Target: GSKIP domain-containing protein from Bacteroidota, possibly a single domain of it: MRVVKEIPHFRFKITVFSWNNKYIIKIEDAHLEQSFKIDSTEVAGLDELEAMLTEDFLLSVLKRFSEMGKDFADSYRNRYANLNKS

Starting minibinder: NSRGRRRLQYLRQRRRNLRKMAERGGVDSDRLIEASIDWVGDQVDDFKDAMEDPEDVSEDDLEDMFDSAMDEIRSVEAQIRKLAERRRRNQ

Folding the sequences together gives this model.
């Protein structure tokens, strides 16, 4: 897996990888990440890939991170209660 | 309890300060900033709800929730500063 670009953003860490005939966009927020794969033949180049990172798309990414973070924190908080269930 | 109520008021004040910070930086209408501040509000509401249900929530859990809300507040402050700085540079 090879890093082909790091896209600067004020809210997320965004990295594009190339691997196995795919581009992989990894978007990170704190301890969470989302990865999106697209076949390298489906885009003409990195400019088209970056054009997919719209404000609307990134708002959806933020919504998913918010849900992921809440669910993970709830799971962590309940870990001892869940261990004691039998 | 009085400790939980003081923490709640502090979180609410910090969230209001985020909005003021965004306004002073000219980034208050940015949709990602708005959504980030709303998410802080959701975490503050979760803390309030947990504080009001003492049978199911331990003091350690309340402390963890408070710390998590504070971490998110500090993260959003940094985001506001970064975006405001970029907009000043692009003028």
């Amino acid at each position: 897996m090879r890093v082909v670009k790091e896209i600067p953003h004020f809210r997320f860490k965004i990295t594009v990888f190339s691997w196995n005939n795919k581009y992989i966009i990894k978007i990170e927020d704190a301890h969470l990440e989302q990865s999106f794969k697209i076949d390298s033949t489906e885009v003409a180049g990195l400019d088209e890939l970056e054009a997919m990172l719209t404000e609307d798309f990134l708002l959806s990414v933020l919504k998913r991170f918010s849900e992921m973070g809440k669910d993970f924190a709830d799971s962590y908080r309940n870990r001892y209660a869940n261990l004691n269930k039998s | 309890n009085s400790r939980g109520r003081r923490r709640l008021q502090y979180l609410r004040q910090r969230r209001r300060n985020l909005r003021k910070m965004a306004e002073r930086g000219g980034v208050d209408s940015d949709r990602l900033i708005e959504a980030s501040i709303d998410w802080v509000g959701d975490q503050v509401d979760d803390f309030k709800d947990a504080m009001e249900d003492p049978e199911d929530v331990s003091e350690d859990d309340l402390e963890d929730m408070f710390d998590s809300a504070m971490d998110e507040i500090r993260s959003v402050e940094a985001q506001i500063r970064k975006l405001a700085e970029r907009r000043r540079r692009n003028q």

All structures and binding outcomes described here were computed, not measured.

## Variant 1: R16E and Q79S

With R16E and Q79S, predicted binding was stronger than for the starting design. Binder position 16, in helix 1, made no lasting target contact as either residue. In helix 3, Gln79 had hydrogen-bonded to and rested against the target's Arg11. The shorter Ser79 stayed against Arg11 but also met the target's Phe10 and hydrogen-bonded to its backbone.

Nearby, binder Lys82 came to lie against Phe10, and binder Glu72 gained a salt bridge to Arg11, although it also sat close to the target's like-charged Asp29. The smaller serine may have let helix 3 settle closer to this loop, but neither mutation was tested alone. Both were kept in the template, the best design so far, against which each new variant was judged.

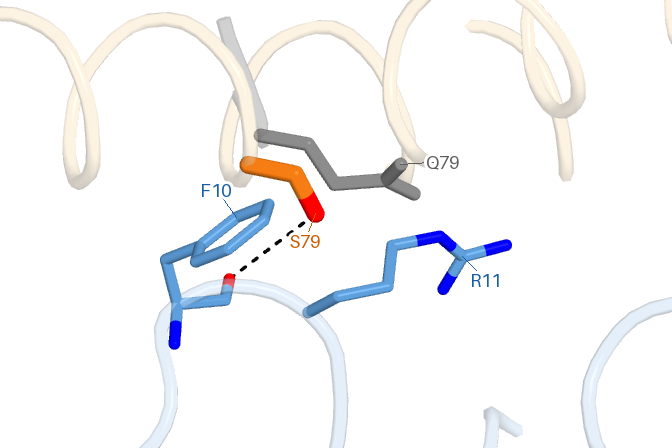
Q79S beside target Phe10 and Arg11, with the old side chain in gray, the new one in orange and target residues in blue. The close-ups each come from a single predicted structure, whose polar contacts are dashed; the text counts only contacts that most of the models share.

## Variant 2: S75I

The predicted effect of S75I was strongly negative. Ser75, in binder helix 3, had only grazed the target's Arg11 and Asp29, and with isoleucine the binder could not be placed reliably. A branched, nonpolar side chain probably crowded these charged residues while offering them no polar partner. Ser75 stayed.

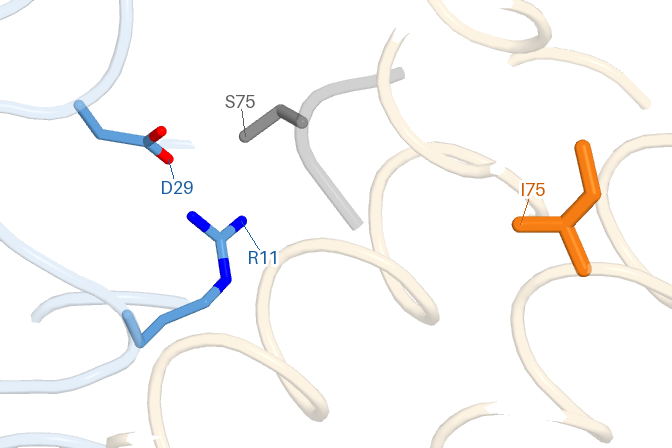
S75I overlaid on the template's pose, with target Arg11 and Asp29.

## Variant 3: R31Q and D46N

Together, R31Q and D46N made predicted binding much weaker. In binder helix 2, Arg31 had formed salt bridges with the target's Glu55 and Asp56 and leaned on Glu55 and Leu59, while Asp46 had paired with the target's Lys70. Neutral amides cannot form salt bridges, which may explain why no dependable binding arrangement emerged. The loss could not be assigned to either site, and both mutations were dropped.

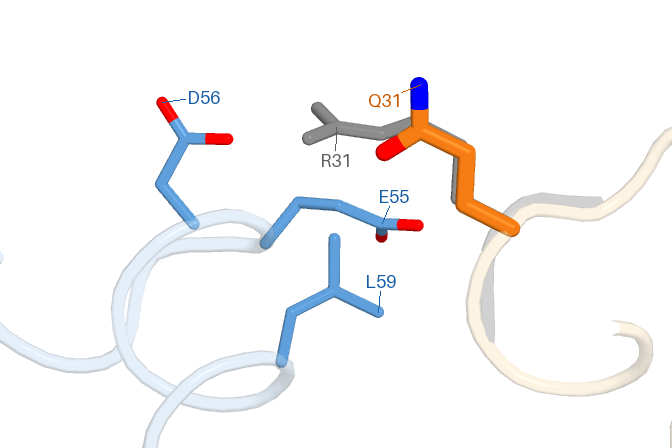
R31Q with target Glu55, Asp56 and Leu59.

## Variant 4: S2P and S75I

Pairing S2P with S75I had a large negative predicted effect and left the binder's placement uncertain. Ser2, at the start of binder helix 1, had no persistent target contact. S75I, beside the target's Arg11 and Asp29, had already produced this result alone, so little could be learned about the proline. The template was unchanged.

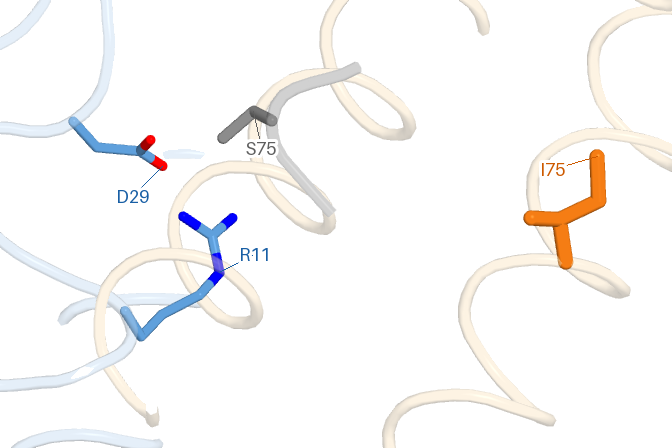
S75I superimposed on the template's pose, near target Arg11 and Asp29.

## Variant 5: S68D

S68D left predicted binding about the same. Ser68, in binder helix 3, had made no regular contact with the target, and aspartate only brushed the target's Ala73, which offers no charged partner. The position appeared peripheral, and the mutation was not adopted.

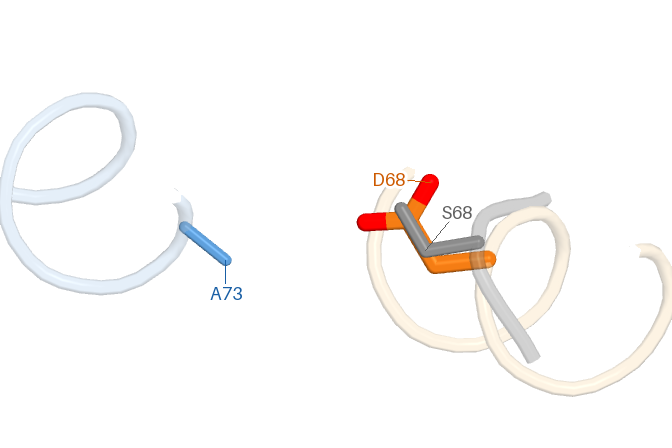
S68D with target Ala73.

## Variant 6: R31H and D64L

Predicted binding was far weaker with R31H and D64L, and the modelled complex became unreliable. Histidine is shorter than arginine and mostly uncharged at neutral pH, so it was unlikely to preserve binder Arg31's salt bridges to the target's Glu55 and Asp56. Asp64, in binder helix 3, had only skimmed the target's Tyr76. That made position 31 the likelier cause, though leucine may have contributed. Neither was kept.

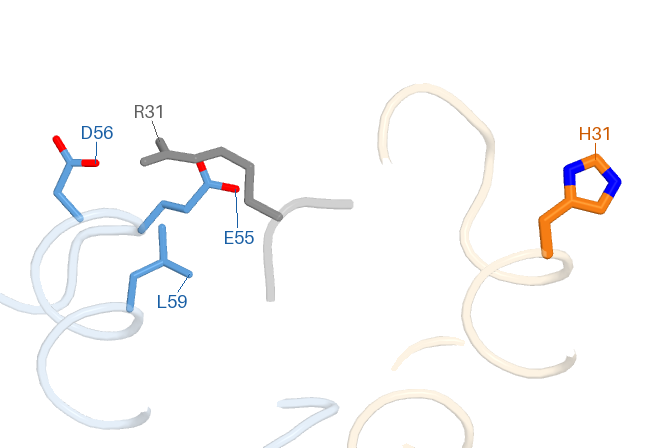
R31H overlaid on the template's pose, with target Glu55, Asp56 and Leu59.

## Variant 7: I33T and D46L

The combination of I33T and D46L had a sharply negative predicted effect. Both positions lie in binder helix 2, where Ile33 had rested against the target's Phe10 and Asp46 had paired with its Lys70. Threonine offers an aromatic ring less hydrophobic surface, and leucine offers lysine no opposite charge. Either change could account for the lack of a credible pose, and both were discarded.

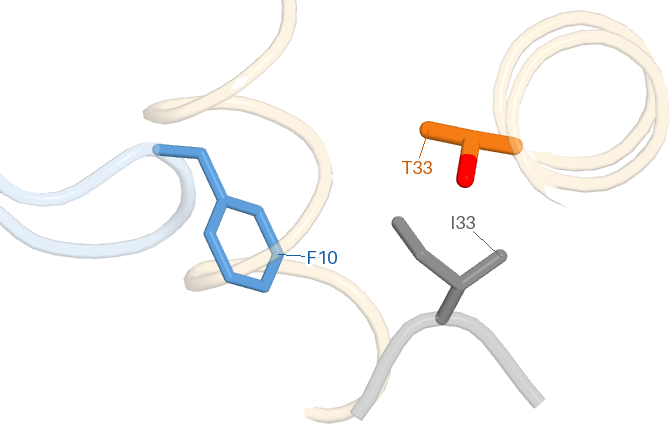
I33T placed on the template's pose, beside target Phe10.

## Variant 8: A35L

A35L alone weakened predicted binding greatly. Ala35, in binder helix 2, had made glancing contact with the target's Leu59 and Leu62. Although leucine suits such neighbors chemically, the variant had no well-defined placement. The gap between the helices probably had room for only a small side chain, and Ala35 was retained.

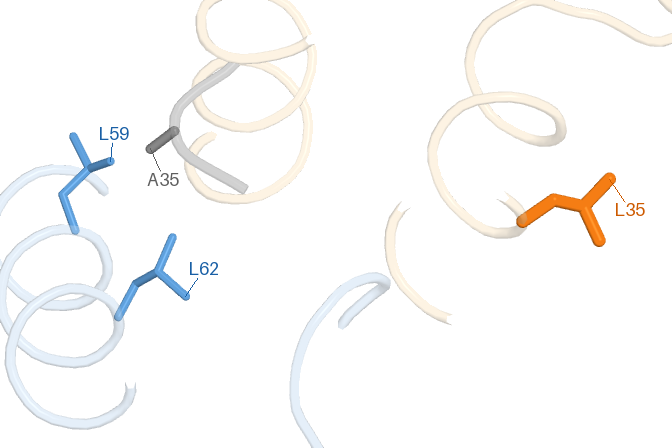
A35L overlaid on the template's pose, with target Leu59 and Leu62.

## Variant 9: D30N and K82R

For D30N with K82R, the predicted effect was positive. Asp30, in a binder loop just before helix 2, had sat near the target's negatively charged Glu55. Asparagine removed that like-charge pairing and lightly touched the target's Phe10. In binder helix 3, Arg82 lay against Phe10 as lysine had, and added a hydrogen bond to its backbone.

Less repulsion and the extra hydrogen bond were both plausible benefits, but their shares could not be separated. Both mutations entered the template.

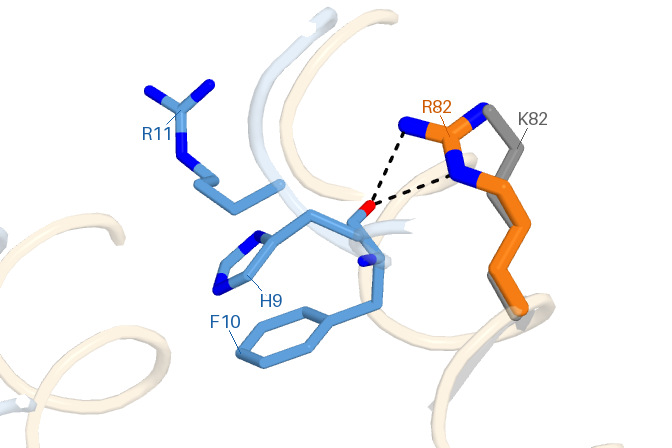
K82R with target His9, Phe10 and Arg11.

## Variant 10: S79E and R82Y

S79E and R82Y gave much weaker predicted binding, with no trustworthy pose. Binder Ser79 and Arg82 had each contacted the target's Phe10 and hydrogen-bonded to its backbone. Glutamate cannot donate a hydrogen bond as serine does, and tyrosine puts a rigid ring in place of a flexible chain. Either could have disturbed the fit against this loop, even with the target's positive Arg11 near the new glutamate. The template stood.

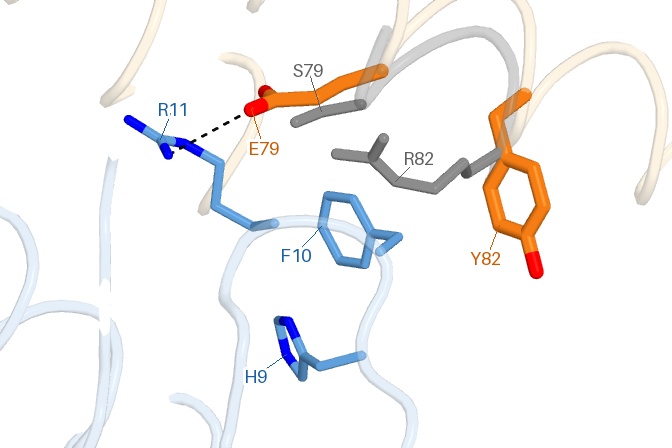
S79E and R82Y with target His9, Phe10 and Arg11.

## Variant 11: L32A and R82Y

The predicted effect of L32A with R82Y was heavily negative. Leu32, in binder helix 2, had nestled among the target's Phe10, Leu58, Leu59 and Leu62, and alanine would leave much of that hydrophobic patch uncovered. However, R82Y again removed the arginine that bonded to the Phe10 backbone, so the uncertain placement could not be attributed to alanine alone. Neither mutation was carried forward.

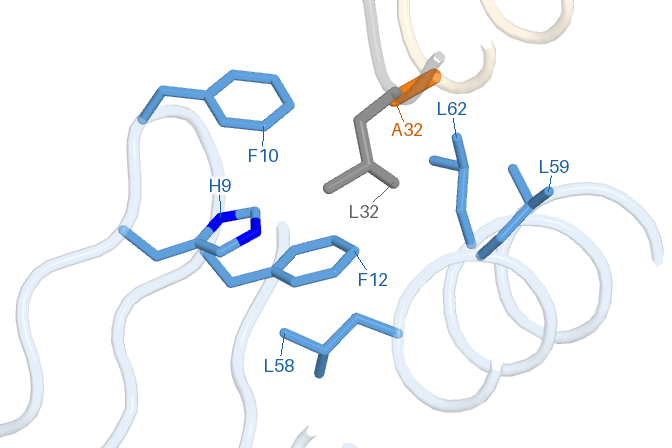
L32A with target His9, Phe10, Phe12, Leu58, Leu59 and Leu62.

## Variant 12: E72Y and L83I

Introducing E72Y and L83I had an essentially neutral predicted effect. In binder helix 3, Tyr72 replaced glutamate's salt bridge to the target's Arg11 with a hydrogen bond, and Ile83 met the target's Phe10 as leucine had. Each substitute apparently did a similar job, although opposing effects could have cancelled. The template kept Glu72 and Leu83.

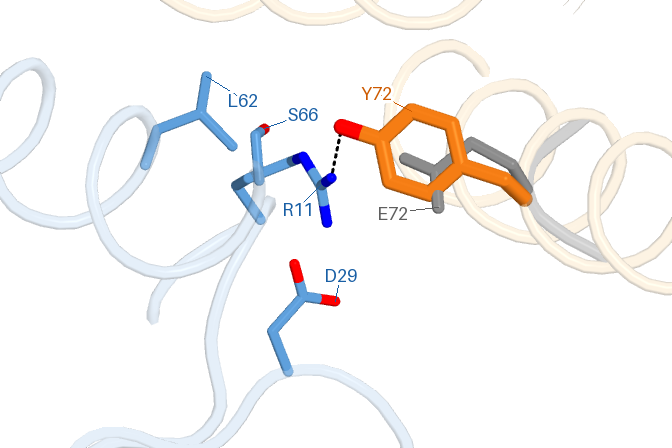
E72Y with target Arg11, Asp29, Leu62 and Ser66.

## Variant 13: R31E and R86H

Predicted binding became weaker with R31E and R86H. Binder Glu31 still lay against the target's Glu55 and Leu59, and its backbone hydrogen-bonded to Glu55. However, arginine's salt bridges gave way to a negative charge beside the target's Glu55 and Asp56. In binder helix 3, His86 lost arginine's faint contact with the target's Phe10. The charge reversal seemed the more probable cause, though it was not isolated, and both mutations were set aside.

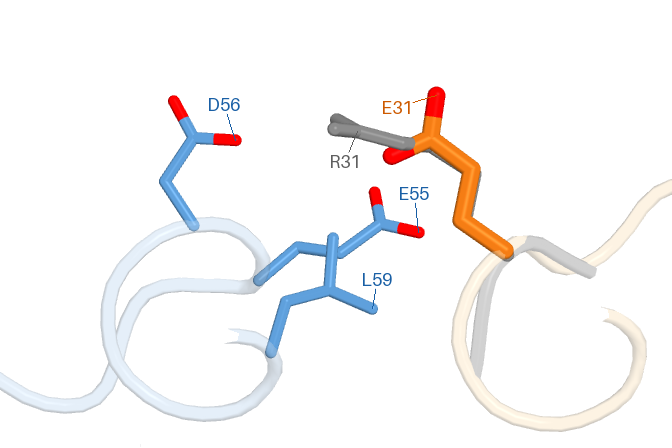
R31E with target Glu55, Asp56 and Leu59.

## Variant 14: R82W

On its own, R82W had a strongly negative predicted effect. Binder Arg82 had lain along the target's Phe10 and bonded to its backbone, whereas the tryptophan variant could not be positioned with any certainty. Lysine had been accommodated here, and both tyrosine variants had fared poorly, which suggested a need for a flexible, positively charged side chain rather than a bulky ring. Arg82 remained.

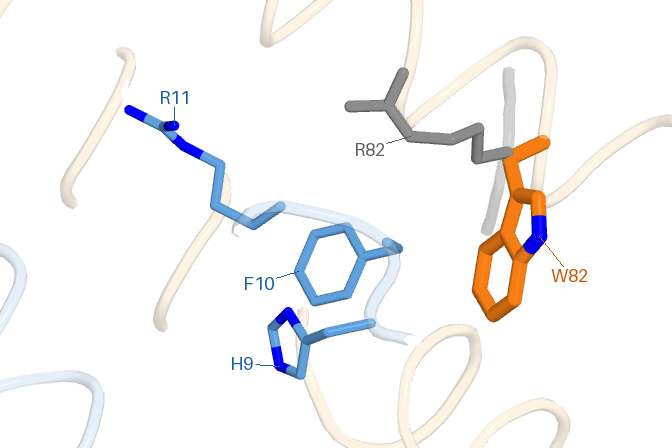
R82W with target His9, Phe10 and Arg11.

## Variant 15: W39I

W39I made predicted binding much stronger. Trp39, in binder helix 2, had rested on the target's Ser66. Isoleucine preserved that contact and also engaged the target's Leu62, extending the hydrophobic contact made by binder Leu32. The compact side chain probably fitted against the target helix better than the broad indole ring. As the only mutation, it could be credited with the gain, and it joined the template.

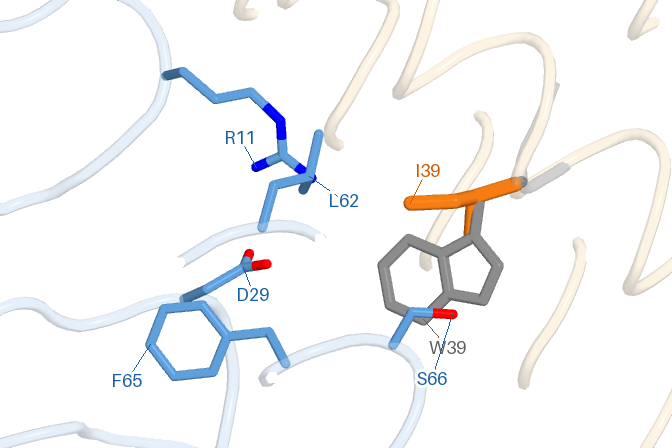
W39I with target Arg11, Asp29, Leu62, Phe65 and Ser66.

## Variant 16: I33R and D61A

With I33R and D61A, predicted binding was far weaker. Binder Ile33 had sat firmly against the target's Phe10, but arginine scarcely reached it, and binder Ser79 lost its hydrogen bond to the Phe10 backbone. In binder helix 3, Ala61 still contacted the target's Arg77, though without aspartate's complementary charge. A loosened hold on Phe10 was a plausible explanation, but D61A could not be ruled out. Neither was kept.

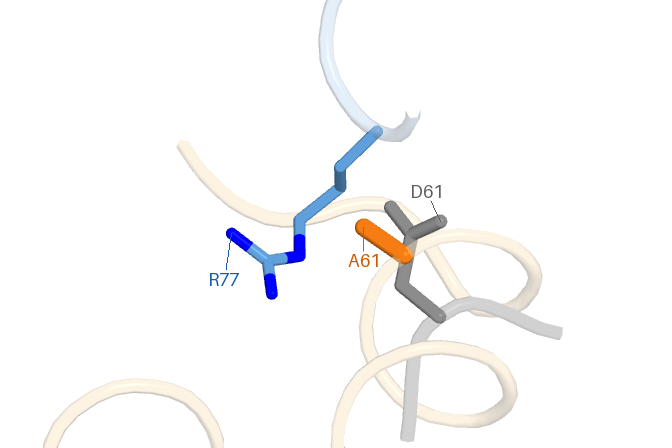
D61A with target Arg77.

## The final design and the target's preferences

Variant 15 was best overall, carrying R16E, D30N, W39I, Q79S and K82R. Its interface was modelled with confidence, and its predicted binding was much stronger than that of the starting design.

Final sequence: NSRGRRRLQYLRQRRENLRKMAERGGVDSNRLIEASIDIVGDQVDDFKDAMEDPEDVSEDDLEDMFDSAMDEIRSVEASIRRLAERRRRNQ

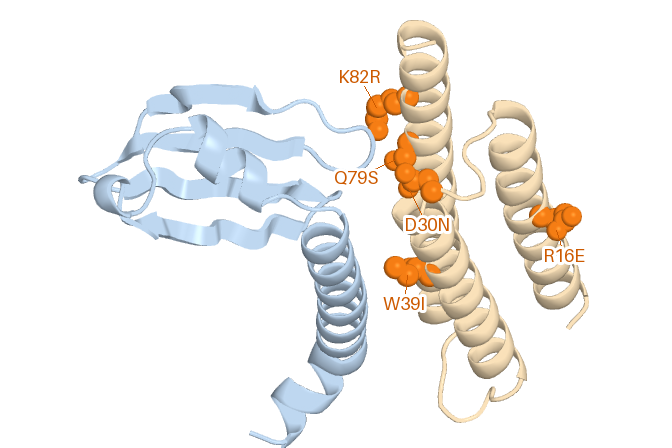
The final complex, with the target in pale blue, the binder in pale orange and side chains that differ from the start as orange spheres.

The predictions favored aliphatic side chains at binder positions 32, 33, 39 and 83, covering the target's Phe10 and its Leu58, Leu59 and Leu62 patch, with isoleucine clearly preferred to tryptophan at 39. They also favored hydrogen-bond donors along the target loop: binder Ser79 and Arg82 to the Phe10 backbone, and Ser36 to Arg11.

Around this core, the favored design matched charges, with binder Arg31 at the target's Glu55 and Asp56, Asp46 at Lys70, Glu72 at Arg11 and Asp61 at Arg77. It also had a neutral residue at 30, where aspartate had faced Glu55. Position 72 appeared to accept a neutral hydrogen-bonding partner too.

The clearest predicted penalties came from added bulk: leucine at binder position 35, isoleucine at 75 and tryptophan at 82. On the less direct evidence of paired mutations, the predictions also argued against losing the charges at 31 and 46, shrinking Leu32, or making position 33 polar.